Scientist: The target is the gliding motility-associated lipoprotein GldH from Taibaiella, possibly just one domain of it.

Target sequence: MKLRTLTLFCLLLAAASCGIKSPYYQKQEGIPKAAWKSSFQPEFSINITDTVSPYAFYFLVRHDEAYPNANLWIRLNVKGPGDSTFRHMSRAEIGLADAEGKWLGRGMGGIWEHKVALAPAMAPQFKKPGVYHIRIEQIMREDPLPSVLNVGLNIERRAE

Starting minibinder: GYKVMLKPSSDGKYYLLIVYDIEEHESVTVPFEKSDTREEMIEKLRETFEDEEDVEEFKQYLQ

In silico complex, binder last:
């Protein structure tokens, strides 16, 4: 059996028999005028059918070189299936620069991209099937917060 | 490889362990209460990182 055929066959069987270790959801939204108002909370809608697998949540942010802080405080606001209101997750302080002030993440052309894992208290737990609505709120003192180009979520389904 | 640092949070309530994976371009920030014991901090690392080798490496940055 050729290696390509065997590899493809095994991948199909693995996908059919257990959860997939790949991004379940990834989306980013543009920040108008690169000036993130605390009242502008980009919203992401995610349909959940597997409530047994653990999920890893990543906050995504793109900013330019003029971003004025080494950090970014955010909070997810979540409305789960059957809920009528959004509730706050715990605040997350995102470190964007190292101790020397050098940007973490991937940089190209004066733009820096970060993918930052959120601790469990900072993200929803998917214990009920259905649609979750998740808003990202900036909670810095600066309002609007300058030099933020995009924010988003990456959600990965993990093996137990 | 990793870049790892422990620093006080900007609001003064926590210590933050920041772990940046250089190859994957991913990071995580693990908050610790100032009253947390070393054992409590290690437990939080185990809750955050799946790989015990990573936990063993990162616990070297704790006090």
């Amino acid at each position: 059996m050729k290696l390509r055929t065997l590899t493809l066959f095994c991948l199909l069987l693995a996908a059919a028999s257990c959860g997939i270790k790949s991004p379940y959801y990834q989306k980013q939204e543009g920040i108008p005028k690169a000036a993130w108002k605390s009242s502008f909370q980009p919203e992401f809608s995610i349909n959940i059918t597997d409530t047994v697998s653990p999920y890893a949540f990543y906050f995504l942010v793109r900013h330019d070189e003029a971003y004025p802080n080494a950090n970014l405080w955010i909070r997810l606001n979540v409305k789960g299936p059957g809920d009528s209101t959004f509730r706050h997750m715990s605040r997350a302080e995102i470190g964007l620069a190292d101790a020397e002030g050098k940007w973490l993440g991937r940089g190209m052309g004066g733009i820096w991209e970060h993918k930052v894992a959120l601790a469990p208290a900072m993200a929803p737990q998917f214990k009920k099937p259905g649609v979750y609505h998740i808003r990202i709120e900036q909670i810095m003192r600066e309002d609007p917060l300058p030099s933020v180009l995009n924010v988003g979520l990456n959600i990965e389904r993990r093996a137990e | 490889g990793y870049k790892v640092m422990l620093k006080p949070s900007s609001d003064g309530k926590y210590y933050l362990l920041i772990v940046y994976d250089i190859e994957e371009h991913e990071s995580v920030t693990v908050p610790f209460e100032k009253s947390d014991t070393r054992e409590e901090m290690i437990e939080k690392l185990r809750e955050t990182f799946e790989d015990e080798e990573d936990v063993e490496e990162f616990k070297q940055y704790l006090q």

Colleague: Every structure and every effect on binding here comes from computation, with no experiment behind it.

Scientist: Does the combination of p.Met5Tyr, p.His25Leu and p.Thr48Val help or hurt?

Colleague: It hurts, by the prediction, so the starting sequence remains the working design. Met5, in the binder's first strand, rests against target Asp98, and His25, in its third, against target Arg106. Thr48 is in the first helix, with no lasting target contact. The variant cannot be placed reliably on the target. Tyrosine may be too bulky, or leucine a poor neighbour for a charged arginine, but the edits cannot be judged separately.

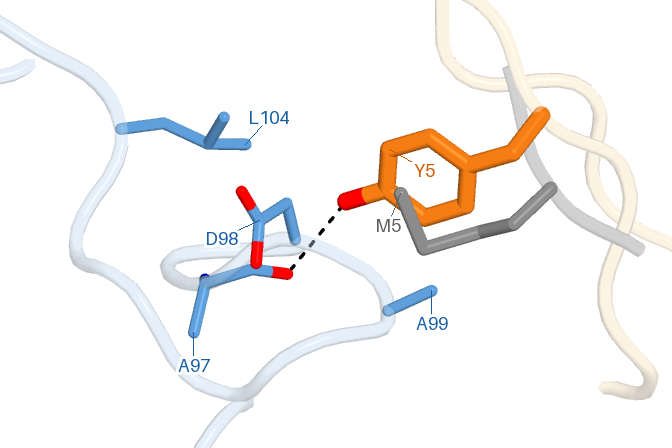
The p.Met5Tyr edit near target Ala97, Asp98, Ala99 and Leu104, with the old side chain gray, the new one orange and target residues blue. Each close-up shows one of several predicted models, with close polar atoms joined by dashes; a bond that most other predictions lack is treated as absent in the text.

Scientist: Does binding get worse or better with p.Lys13Glu?

Colleague: Most likely neither, according to the model, and the edit is left out. Lys13 sits in a binder loop close to target Arg91, positive beside positive. Reversing the charge might seem attractive, but the pose shifts and the glutamate finds no regular partner. That repulsion apparently costs little.

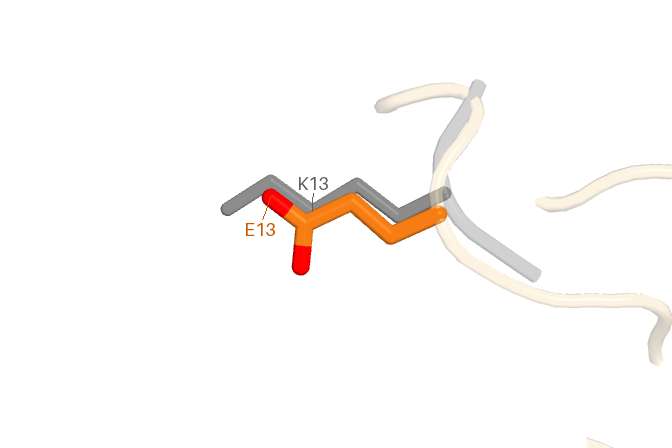
The p.Lys13Glu edit, with no target residue close enough to be drawn.

Scientist: How does p.Thr29Phe look for binding?

Colleague: Poor; predicted binding deteriorates, so threonine stays. From the binder's third strand, Thr29 only grazes target Glu93, Gly95 and Ala117. With phenylalanine, the docking becomes uncertain. Light contact need not mean spare room, and a large ring may not fit against these target strands.

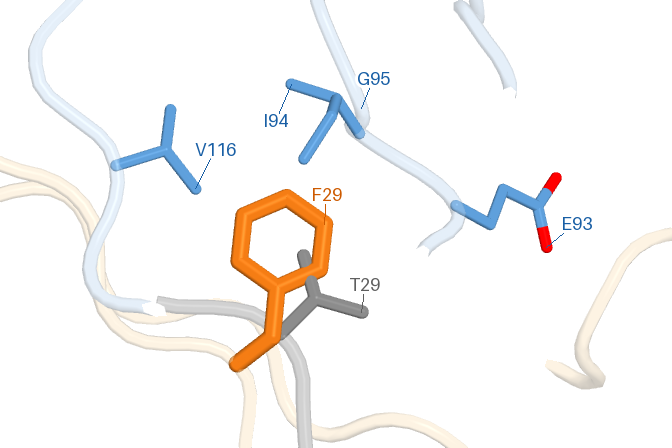
The p.Thr29Phe edit near target Glu93, Ile94, Gly95 and Val116.

Scientist: Are p.Glu26Lys, p.Val28Ile and p.Pro31Val together likely to be harmful?

Colleague: Yes, they are predicted to be harmful, and none is kept. All lie in the binder's third strand. Glu26 leans on target Tyr58 and forms a salt bridge with target Lys115, though it is also near the target's negative Glu156. Val28 meets target Ala117, and Pro31 brushes target Met122. No dependable complex emerges for the variant. Turning the salt bridge into a pair of positive charges is a plausible cause, but the other edits could contribute.

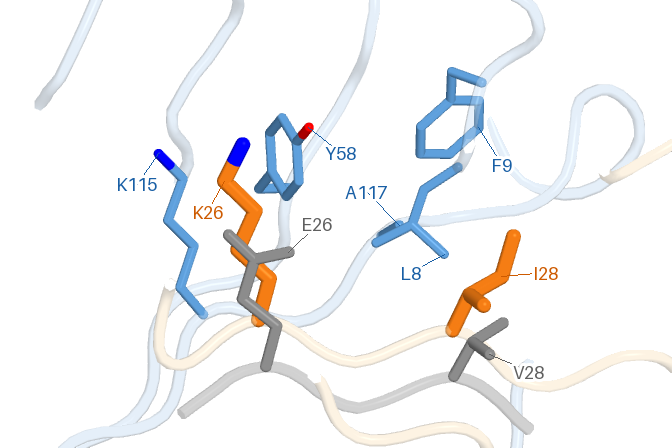
The p.Glu26Lys and p.Val28Ile edits near target Leu8, Phe9, Tyr58, Lys115 and Ala117.

Scientist: Does p.Lys3His help or hurt?

Colleague: It helps in the model, and joins the working design. Lys3, in the binder's first strand, forms a salt bridge with target Asp98. Histidine gives that up and just reaches target Leu104, while the pose shifts and binder Met5 settles against the same leucine. The added nonpolar contact may outweigh the lost charge pair.

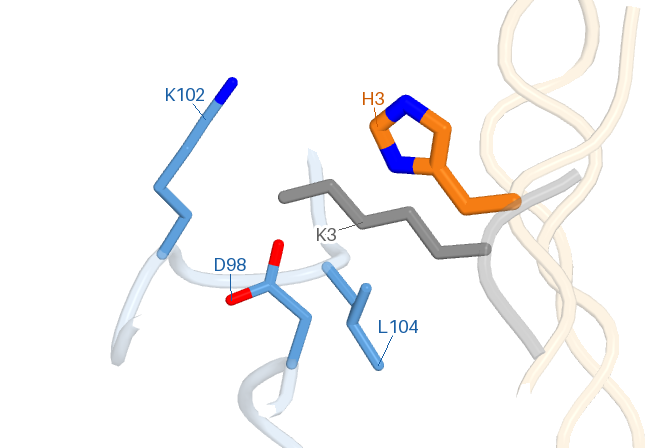
The p.Lys3His edit near target Asp98, Lys102 and Leu104.

Scientist: Is binding worse or better with p.Tyr15Glu?

Colleague: Worse, the prediction says, so it is dropped. Tyr15, in the binder's second strand, has no consistent contact with the target, yet the variant lacks a trustworthy bound position. Contacts don't explain this. Tyrosine generally suits strands better than glutamate, so it may support the binder's own fold.

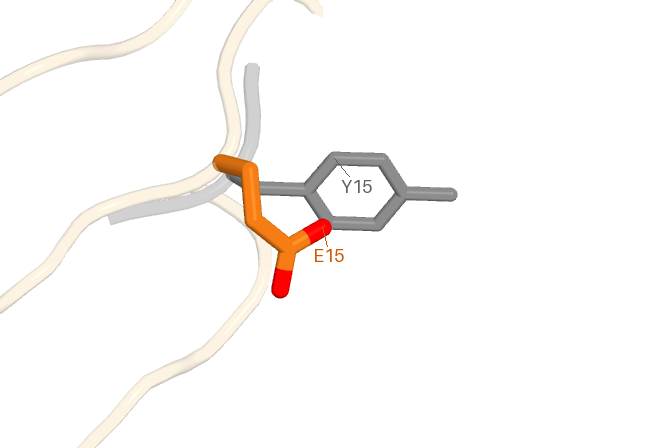
The p.Tyr15Glu edit, with no target residue near enough to show.

Scientist: How does p.Pro8Asp look?

Colleague: Promising: computed binding improves, and the edit carries forward. Neither proline nor aspartate at this spot in the binder's first strand holds on to the target. Elsewhere, though, binder Thr29 gains a hydrogen bond to the backbone of target Gly95. Removing proline's constraint on the backbone may let the sheet settle differently, an indirect effect.

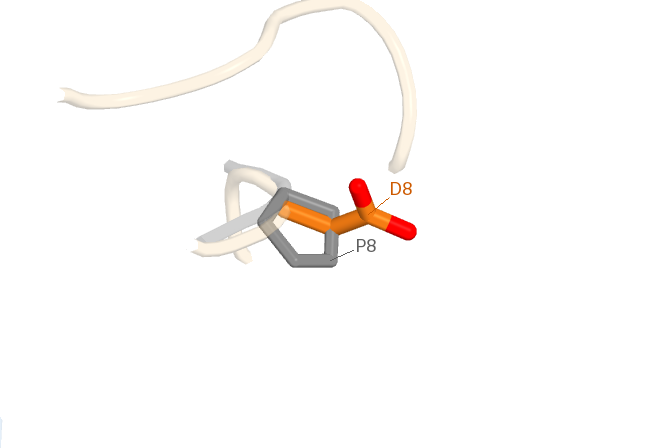
The p.Pro8Asp edit, with no target residue within drawing range.

Scientist: Is p.Tyr15Glu paired with p.Lys59Glu likely to be harmful?

Colleague: Yes, the predicted loss is large, and the working design stands. Neither binder Tyr15 nor Lys59, in the second helix, engages the target steadily, so lost contacts cannot explain why the docking turns unreliable. The tyrosine edit was already unfavorable alone. Since the working design has changed since then, I can't assign the bigger drop to p.Lys59Glu.

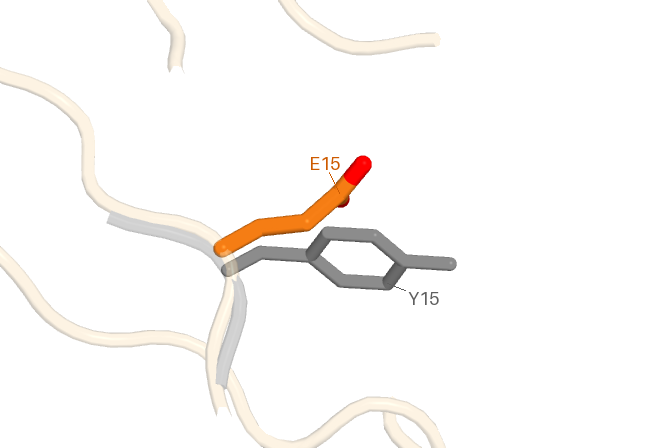
The p.Tyr15Glu edit from this pair, with no target residue close enough to appear.

Scientist: Do p.His3Arg, p.Met5Ala and p.Tyr61Phe help or hurt?

Colleague: They are predicted to help, and all three enter the working design. By this point binder His3 touches and hydrogen-bonds to target Asp98. Arginine makes a salt bridge there, hydrogen-bonds to the backbone of target Trp103, and lies along target Leu104 and Lys102, despite that lysine's like charge. Binder Ala5 keeps methionine's contact with Asp98 but not with Leu104. Position 61, in the second helix, stays off the interface.

Scientist: Does anything else move?

Colleague: The pose does. Binder Lys7 now meets target Asp98 and Ala99 and hydrogen-bonds to the backbone of Ala97. Binder Asp11 leaves target Trp73, and binder Pro31 leaves target Met122. Arginine's reach and hydrogen-bond donors seem well suited to this target loop, but the gain belongs to the edits as a group.

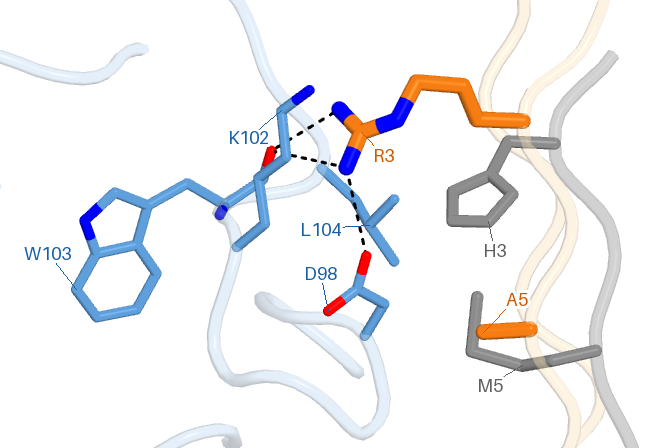
The p.His3Arg and p.Met5Ala edits near target Asp98, Lys102, Trp103 and Leu104.

Scientist: Does binding get worse or better with p.Tyr2Phe, p.Leu16Phe and p.Glu24Gln?

Colleague: Much worse, as modelled, so they are set aside. Binder Tyr2, in the first strand, skims target Arg4, and Glu24, in a loop, skims target Arg4 and Thr7. Leu16, in the second strand, sits against target Glu93. The variant has no convincing placement. A ring at position 16 could crowd the interface, though the lost hydroxyl or charge might matter too.

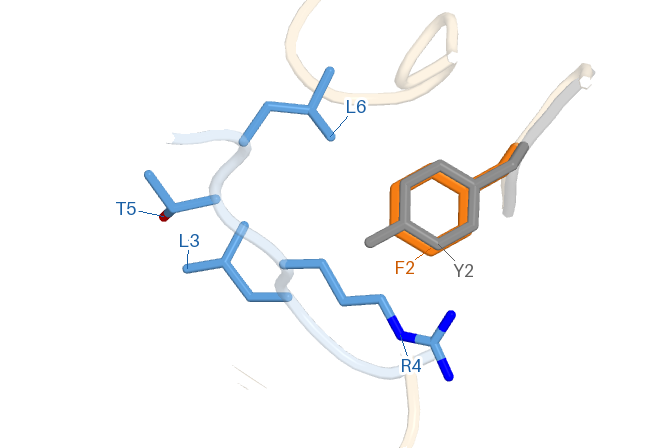
The p.Tyr2Phe edit near target Leu3, Arg4, Thr5 and Leu6.

Scientist: How does p.Lys7Leu look for binding?

Colleague: Very poor; predicted binding deteriorates sharply, and lysine stays. At this position in the binder's first strand, leucine still touches target Asp98 and Ala99, but the hydrogen bond to the backbone of target Ala97 is gone. Its side chain has no donor, and no positive charge to complement the aspartate. Touching this loop seems insufficient without the polar tip.

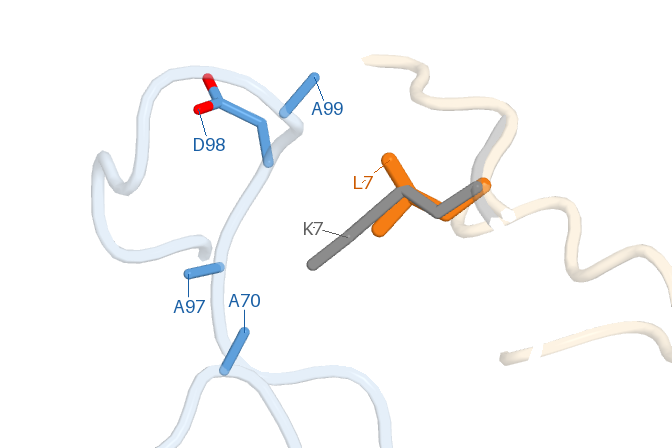
The p.Lys7Leu edit near target Ala70, Ala97, Asp98 and Ala99.

Scientist: Are p.Glu24Lys and p.Met41Gln likely to be harmful?

Colleague: No, they are predicted to be beneficial, and both are adopted. In the binder's loop, Lys24 gives up glutamate's faint contact with target Arg4 and Thr7. Position 41, in the first helix, has no regular target partner before or after. The pose shifts, and binder Lys7 loses touch with target Ala99. These contacts don't account for the gain, and neither edit can be credited alone.

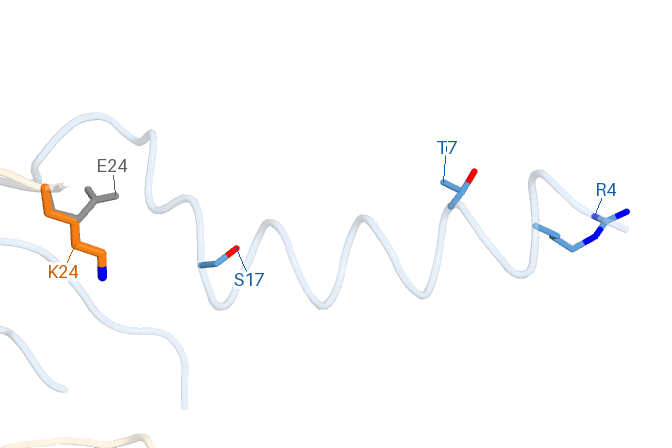
The p.Glu24Lys edit near target Arg4, Thr7 and Ser17.

Scientist: Does p.Arg3Tyr help or hurt?

Colleague: It hurts badly in the prediction, so arginine is retained. Binder Arg3 supplies the salt bridge to target Asp98, the hydrogen bond to the backbone of target Trp103 and contact with target Leu104. With tyrosine, the model can't settle on a complex. Charge alone is an unlikely explanation, because histidine did better than lysine here. Tyrosine's larger, rigid ring may fit the loop poorly.

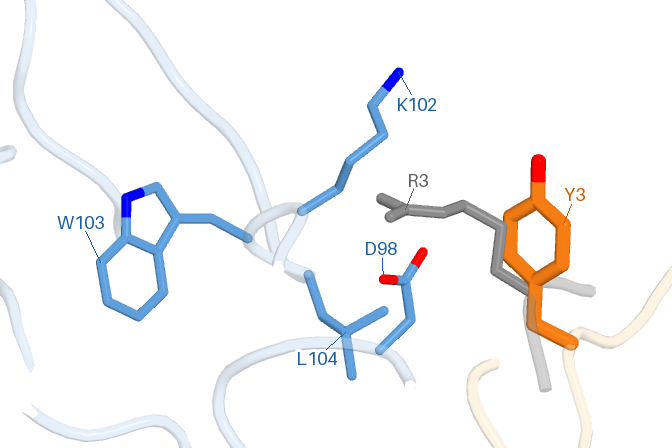
The p.Arg3Tyr edit near target Asp98, Lys102, Trp103 and Leu104.

Scientist: Is binding worse or better with p.Leu16Tyr, p.Glu26Met and p.Glu50Met?

Colleague: Far worse, by the computation, and the working design is unchanged. Binder Leu16 rests on target Glu93, binder Glu26 pairs with target Lys115 beside Tyr58, and Glu50, in a binder loop, has no persistent target contact. The variant's position is unresolved. Methionine cannot form the salt bridge, and tyrosine again brings a ring to position 16. Both suspicions echo earlier steps, but neither is tested in isolation.

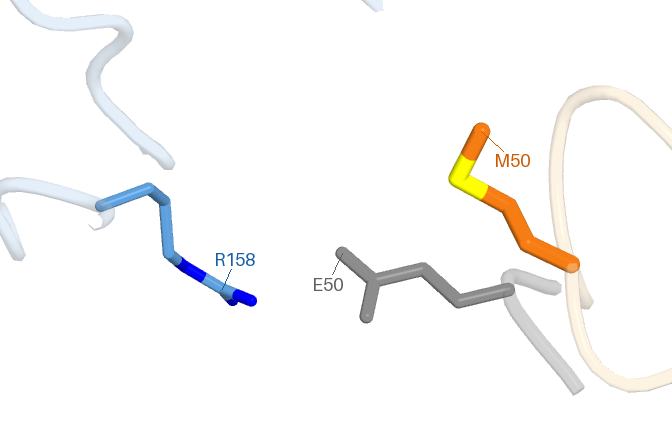
The p.Glu50Met edit near target Arg158, with the variant laid onto the earlier design's pose.

Scientist: How does p.Glu43Asn look?

Colleague: Unremarkable, with predicted binding about the same, so it isn't taken up. Neither side chain at this position in the binder's first helix engages the target. The pose shifts and brings binder Arg3 near the like charge of target Lys102, apparently at little cost.

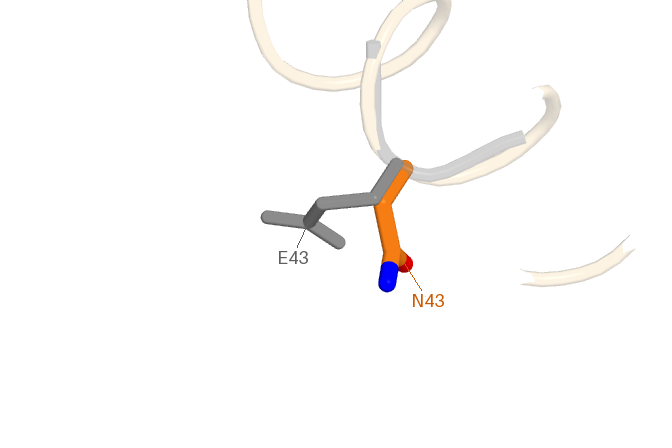
The p.Glu43Asn edit, with no target residue near enough to be drawn.

Scientist: Is p.Ser27Tyr likely to be harmful?

Colleague: Yes, it is predicted to be very harmful, and serine stays. The backbone of Ser27, in the binder's third strand, hydrogen-bonds to the backbones of target Lys115 and Ala117, pairing the strands. The variant yields no credible docking. Tyrosine has the same backbone groups, so I infer that its bulk keeps the strands apart.

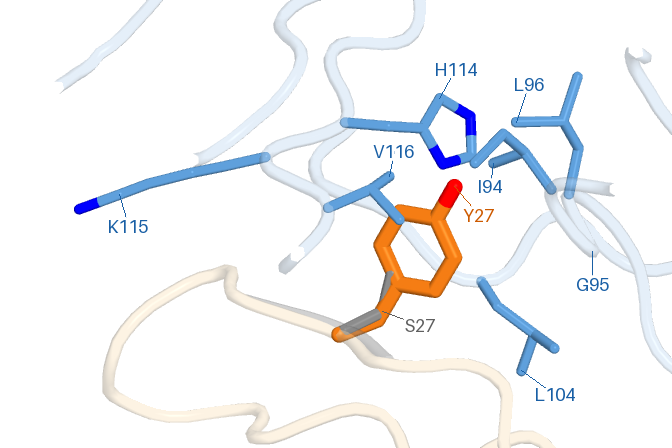
The p.Ser27Tyr edit laid onto the earlier design's pose, near target Ile94, Gly95, Leu96, Leu104, His114, Lys115 and Val116.

Scientist: Which design comes out best overall?

Colleague: The one carrying p.Lys3Arg, p.Met5Ala, p.Pro8Asp, p.Glu24Lys, p.Met41Gln and p.Tyr61Phe. Its predicted binding is far better than the starting design's, and its interface is modelled with confidence.

Final sequence: GYRVALKDSSDGKYYLLIVYDIEKHESVTVPFEKSDTREEQIEKLRETFEDEEDVEEFKQFLQ

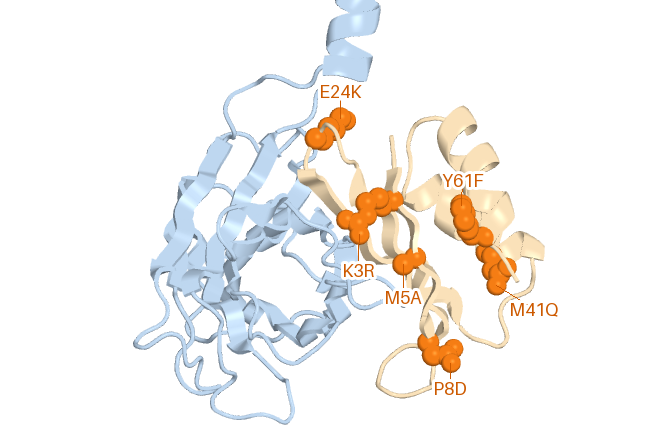
The whole final complex, with the target pale blue, the binder pale orange and side chains that differ from the start as orange spheres.

Scientist: So what does this target want from a binder?

Colleague: The predictions favor a binder strand paired with the target's backbone at Lys115 and Ala117, with small Ser27 and modest Thr29, which hydrogen-bonds to the backbone of target Gly95. Along that strand, acidic Glu26 meets target Lys115 and Tyr58, His25 meets target Arg106, and Val28 meets target Ala117.

At the target loop around Asp98, they favor long, positive hydrogen-bond donors, binder Arg3 and Lys7, alongside small Ala5. Binder Ile18 and Tyr20 cover target Leu104, and the tyrosine also hydrogen-bonds to the backbone of target Gly105. Binder Ser10 hydrogen-bonds to target Asn71, Trp73 and Glu93, with binder Leu16 against that glutamate. Positions 10, 18 and 20 are never varied, so their preferences are untested.

The predictions argue against tyrosine at binder positions 3 and 27, phenylalanine at 29, leucine at 7 and glutamate at 15, even though that last position lies off the interface. More tentatively, since the evidence comes from grouped edits, they favor keeping the acid at 26 and avoiding aromatic rings at 16.